Interviewer: A tyrosine on one helix of the twitching motility protein PilT, from Rickettsiales, meets two loops of our nanobody.

The target sequence is: MKAVFDTNILIDYLSGNLLTYKELKLYKNPQISIITKMEILVGASKDNQEMIREFLDNFTIINLNEEIAEVTVGIRKEHKIKLPDAIIWATAKYSNSLLITRNTKDFPAQAPDIKIPYNI

The starting nanobody is: EVQLVESGGGVVQPGRSLRLSCAASGFFVLFDYMHWVRQAPGKGLEWIGNIRPRGTTNYNPSLKSLVTISRDDSTNTLYLQMNSLRAEDTAIYYCARQRVFFSSELSRGLDYWGKGTLVTVSS

Folding the sequences together gives this model.
């Protein structure tokens, strides 16, 4: 099974959370949206950008494209979620992957393609 | 829990080669900077080199021609290959982690060390 990791999961790792490793090891080729890369780099200290970029290079980074944009539009028409979250979910759908996230507030609780790996 | 377990040490004759292993659990070696450090009897710690998440290695210039650091991401294992061993290479060899955090201050140190493996180069 393939997975796209939401931004909050990578933030957990970069904040020292030990539970993130257990979820990440379940997938050989972890994927992230280009949106997640942007969000992480915005949040990182300026002095640590190179180390953070090297960490992110361990993920397959999926760029925004026309197909993901069309899926994003469909998600926004059906759900009231913010555009960055819709792009991330659309990226997972495009890649035939689970979306791994802790965001239970914005994503539909019953969606079969969303996995909540742990609680904090 | 985070663990680093070195192995492959022992008694070896001068001029021979030896490969040390460091098996990691509780984190991925490919996510962080991984280091080899040694301590000879009665001396301070000597940095040998590291390997970065992208696989680039850096070495102590005085040891560069004698050592090679590599890793196997599928087994989460770090290696140190040592060639042309000399009596002065007798030391306890440690692997250590430099974890990547948001803050450069937190990422600066070696935050976890193995127990070490002893290499004795004896004629």

What surrounds that tyrosine?

Designer: It is target Y13, in a largely helical site with hydrophobic patches around L14, L24 and F55 and an acidic stretch at E50, E54 and D57. Numbering is sequential along each chain, with no antibody scheme. All structures and binding effects here are computed predictions, not laboratory measurements.

Interviewer: With the start as our baseline, does the V100Y variant lose or gain affinity?

Designer: Neither, by prediction. In CDR3, valine lies against target M51 and I52. Tyrosine keeps M51 and trades I52 for N48, apparently an even exchange.

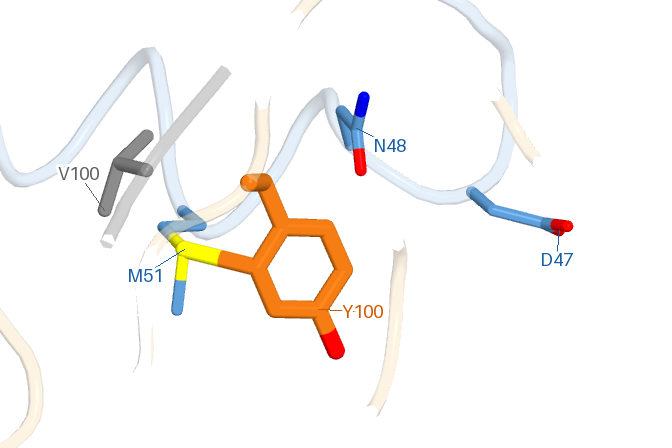
V100Y beside target D47, N48 and M51, with the old side chain gray, the new one orange and target residues blue. The close-ups each come from a single predicted structure, whose polar contacts are dashed; only those that persist from model to model count as bonds in the text.

Interviewer: True or false: R54D would boost affinity.

Designer: False; predicted affinity stays level. This CDR2 arginine forms a salt bridge with target E50 and rests against E54 and D57. Aspartate loses those contacts and puts a negative charge near target E54, so the contacts don't explain the tolerance.

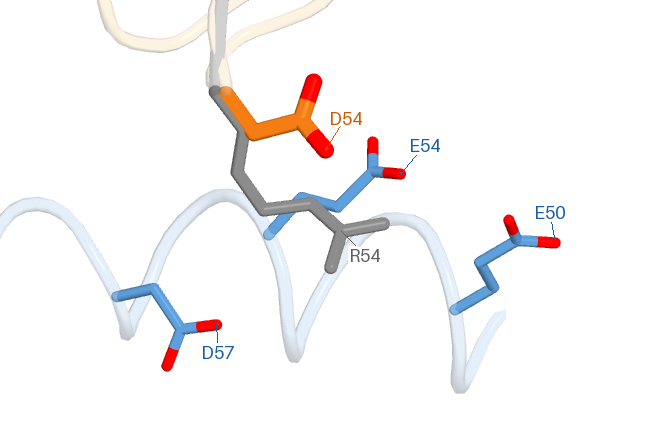
R54D with target E50, E54 and D57.

Interviewer: Should I expect F28I to boost binding?

Designer: No, expect no real change. In CDR1, phenylalanine covers target Y21, L24 and K25. Isoleucine gives up L24 but reaches the others, suggesting a smaller hydrophobic side chain suffices.

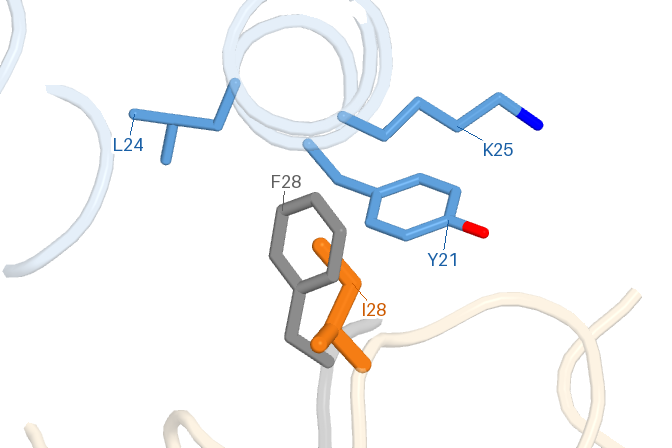
F28I with target Y21, L24 and K25.

Interviewer: How would Y33N with R99I change the interaction?

Designer: The model suggests it wouldn't. At CDR1 position 33, asparagine still meets target M51 but loses tyrosine's hydrogen bond to E54. In CDR3, R99 touches target Y13 and G16 and hydrogen-bonds to the Y13 backbone, whereas isoleucine makes no lasting contact. A new bond from the binder's F28 backbone to Y13 may compensate.

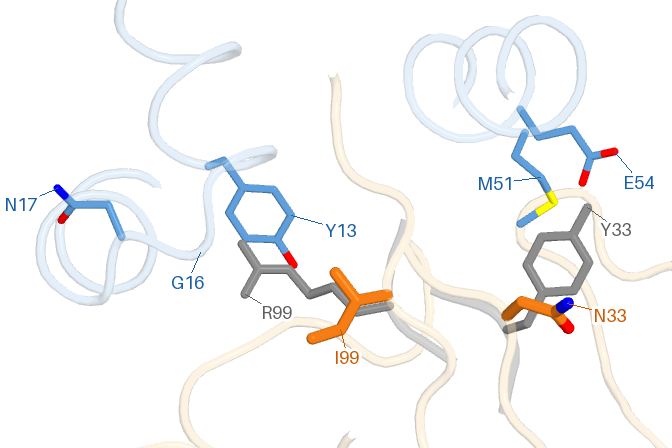
Y33N and R99I with target Y13, G16, N17, M51 and E54.

Interviewer: With S104N, would you call the binder stronger or weaker?

Designer: Neither; it is predicted to be comparable. This CDR3 serine sits against target D47 and N48, while asparagine only grazes S45 and N48. Serine's own contacts seem to matter little.

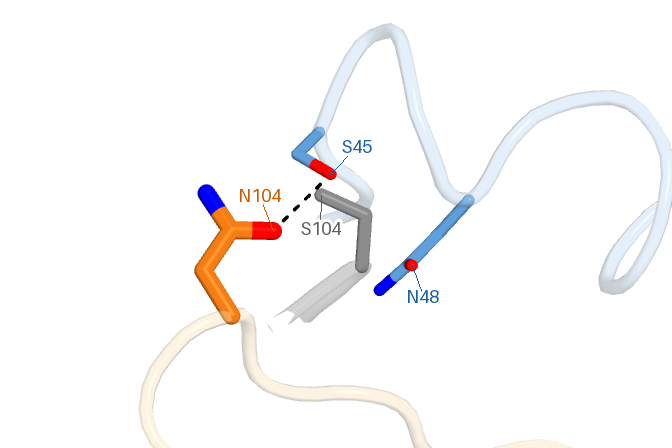
S104N with target S45 and N48.

Interviewer: Could you tell me whether R99L loses or gains affinity?

Designer: Neither gain nor loss is predicted. Leucine drops arginine's bond to target Y13 and just brushes L14. Again the binder's F28 backbone picks up Y13, perhaps offsetting the loss.

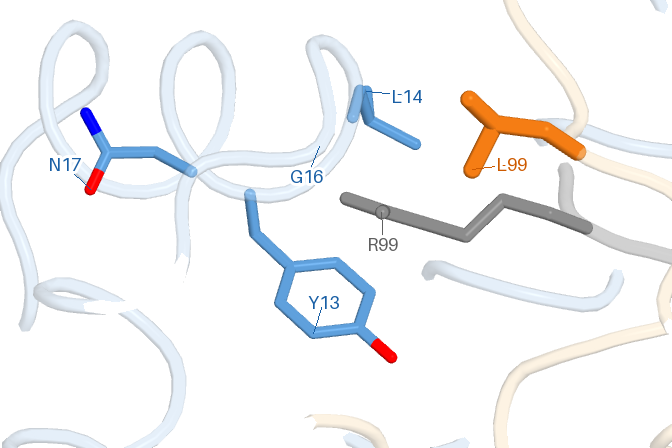
R99L with target Y13, L14, G16 and N17.

Interviewer: True or false: R99Y would raise affinity.

Designer: False; computed affinity holds steady. Tyrosine bonds to the target backbone at S15 instead of Y13. Position 99 appears permissive, and the baseline is still the starting design.

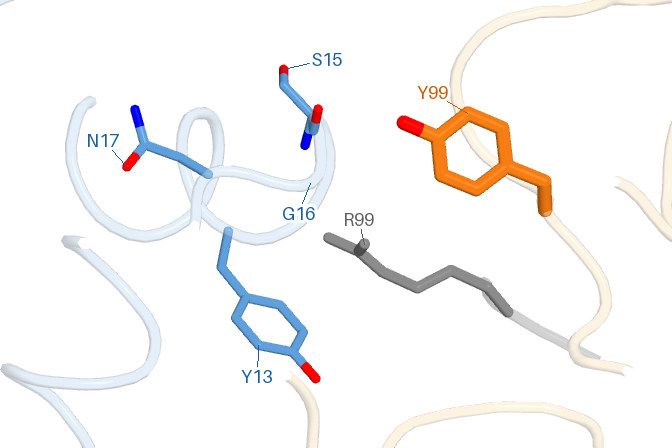
R99Y with target Y13, S15, G16 and N17.

Interviewer: Should I expect a boost from S104P?

Designer: Yes, a large boost is predicted. Proline meets target D47 and N48 just as serine does, while binder F102 gains target I52 and loses G43. Proline restricts the backbone, so it may hold CDR3 in a shape that fits, which serine and asparagine would not enforce. S104P joins the baseline.

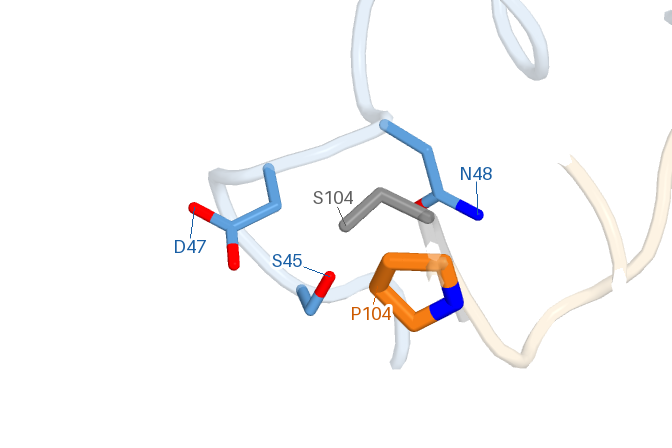
S104P with target S45, D47 and N48.

Interviewer: How would L30S change the interaction?

Designer: It would strengthen it, according to the model. In CDR1, leucine leans on target N58 and bonds to it through the backbone. Serine keeps that bond and adds one from its hydroxyl, plausibly a better match for a polar amide. The binder's R54 backbone also gains a bond to target E54. L30S is carried forward.

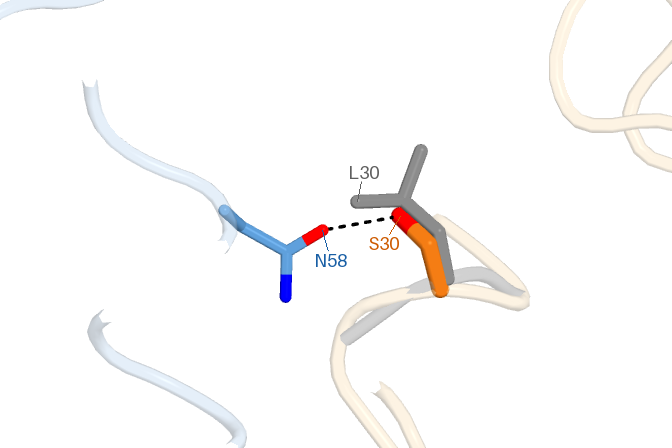
L30S with target N58.

Interviewer: If S30E and S103T were made together, would the binder be stronger or weaker?

Designer: Much weaker, by prediction. Glutamate keeps the backbone bond to target N58 but replaces serine's side-chain bond with simple packing. At CDR3 position 103, threonine skims target N48 as serine does. The lost bond, added charge or threonine's branching could be responsible, but the substitutions aren't separated. Neither is kept.

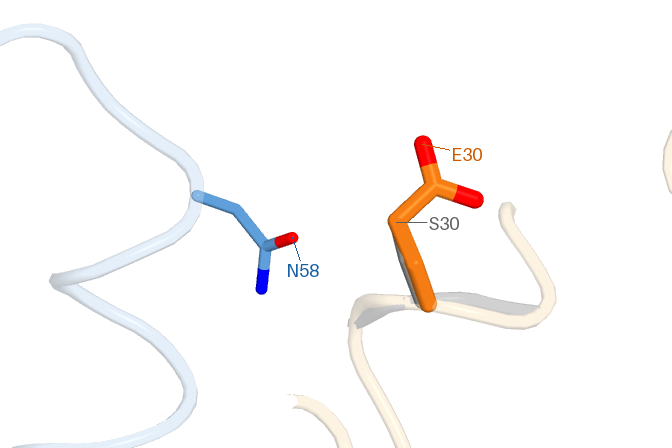
S30E with target N58.

Interviewer: Does the F102L variant lose or gain affinity against the baseline?

Designer: Neither, in the model. This CDR3 phenylalanine nestles among target I11, L14, I40, A44 and I52. Leucine reaches only L14 and A44 of these, yet preserves the backbone bonds to L14 and N48. Those bonds and partial hydrophobic filling may be enough. The baseline keeps phenylalanine.

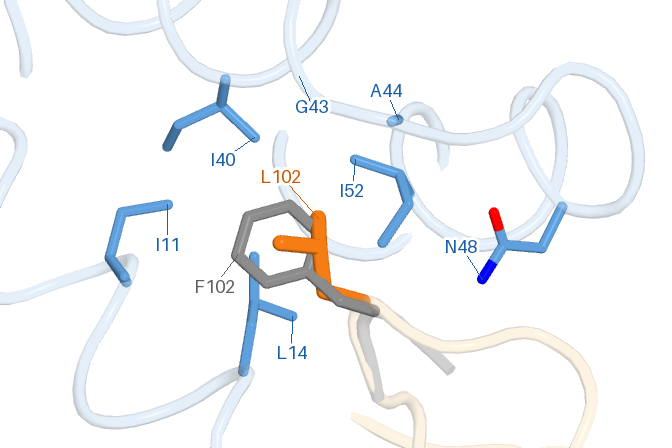
F102L with target I11, L14, I40, G43, A44, N48 and I52.

Interviewer: True or false: F31L would boost affinity.

Designer: False; predicted affinity goes down. The CDR1 ring spans target Y13, L24, F55, N58 and F59, while leucine misses L24 and F59. This broad, aromatic patch probably needs the larger, flat side chain, so F31 stays.

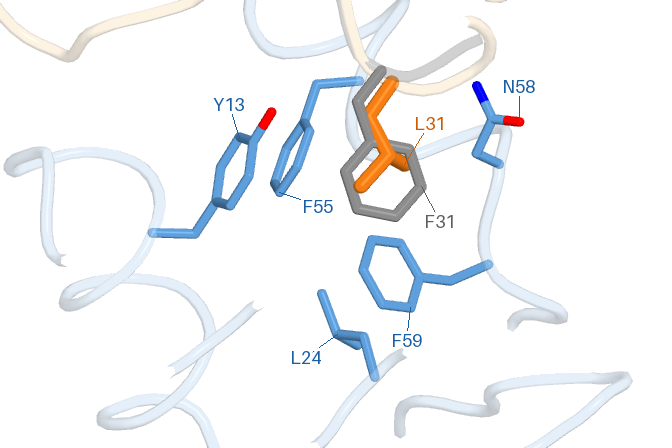
F31L with target Y13, L24, F55, N58 and F59.

Interviewer: Should I expect S103G to boost binding?

Designer: No, expect a decline. Serine only skims target N48, and glycine only skims S45 and N48. Elsewhere, binder D32 and R99 lose their bonds to target Y13, though a level variant loses those too. The contacts give no clear explanation; glycine may loosen the loop. Serine stays.

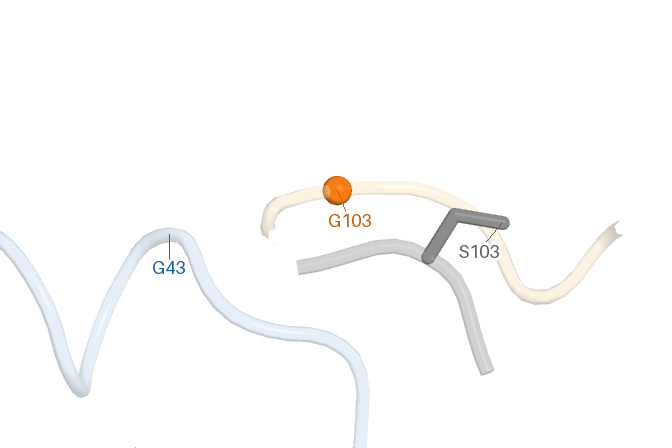
S103G with target G43.

Interviewer: How would R99A with F101S change the interaction?

Designer: It is predicted to strengthen it. Alanine gives up arginine's hold on target Y13 and scarcely reaches M51. At CDR3 position 101, serine exchanges phenylalanine's contact with target G16 for a hydrogen bond to the L14 backbone, keeping its own backbone bond to N48. Binder V100 gains target F55, and F102 regains G43, although P104 loses its packing. Smaller side chains may let the loop settle more snugly, but neither substitution can take the credit alone. Both enter the baseline.

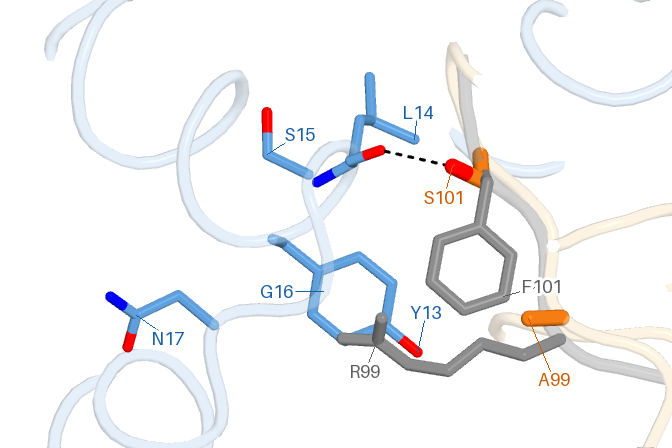
R99A and F101S with target Y13, L14, S15, G16 and N17.

Interviewer: With D32E, would you call the result stronger or weaker?

Designer: Neither; modelled binding is comparable. Both acids hydrogen-bond from CDR1 to target Y13, so the extra length seems to add nothing. Aspartate stays.

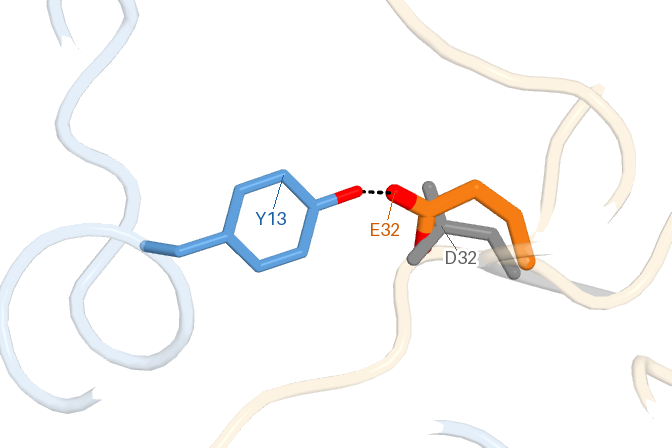
D32E with target Y13.

Interviewer: Which design ranks best overall?

Designer: The one carrying L30S, R99A, F101S and S104P. It is predicted to bind far better than the start, with a confidently modelled interface.

Its sequence is: EVQLVESGGGVVQPGRSLRLSCAASGFFVSFDYMHWVRQAPGKGLEWIGNIRPRGTTNYNPSLKSLVTISRDDSTNTLYLQMNSLRAEDTAIYYCARQAVSFSPELSRGLDYWGKGTLVTVSS

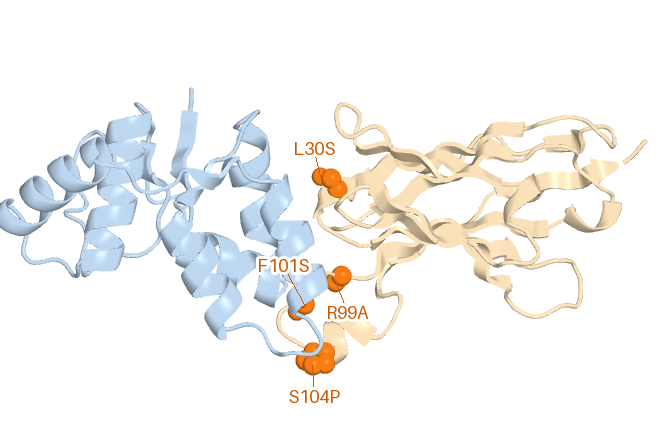
The whole final complex, with the target pale blue, the binder pale orange and side chains that differ from the start as orange spheres.

Interviewer: What does this target want from a binder?

Designer: In CDR1, the predictions favor an aromatic F31 across the target's Y13, F55 and F59 patch, and a small hydroxyl at 30 for target N58. Either acid at binder position 32 serves Y13. In CDR3, they favor hydrophobic residues at 100 and 102, backbone bonds to target L14 and N48, alanine at 99 paired with serine at 101, and especially proline at 104. The CDR2 arginines face the acidic stretch, though binder R54 appears replaceable. The predictions argue against shrinking F31 to leucine, placing glycine at 103, or combining glutamate at 30 with threonine at 103.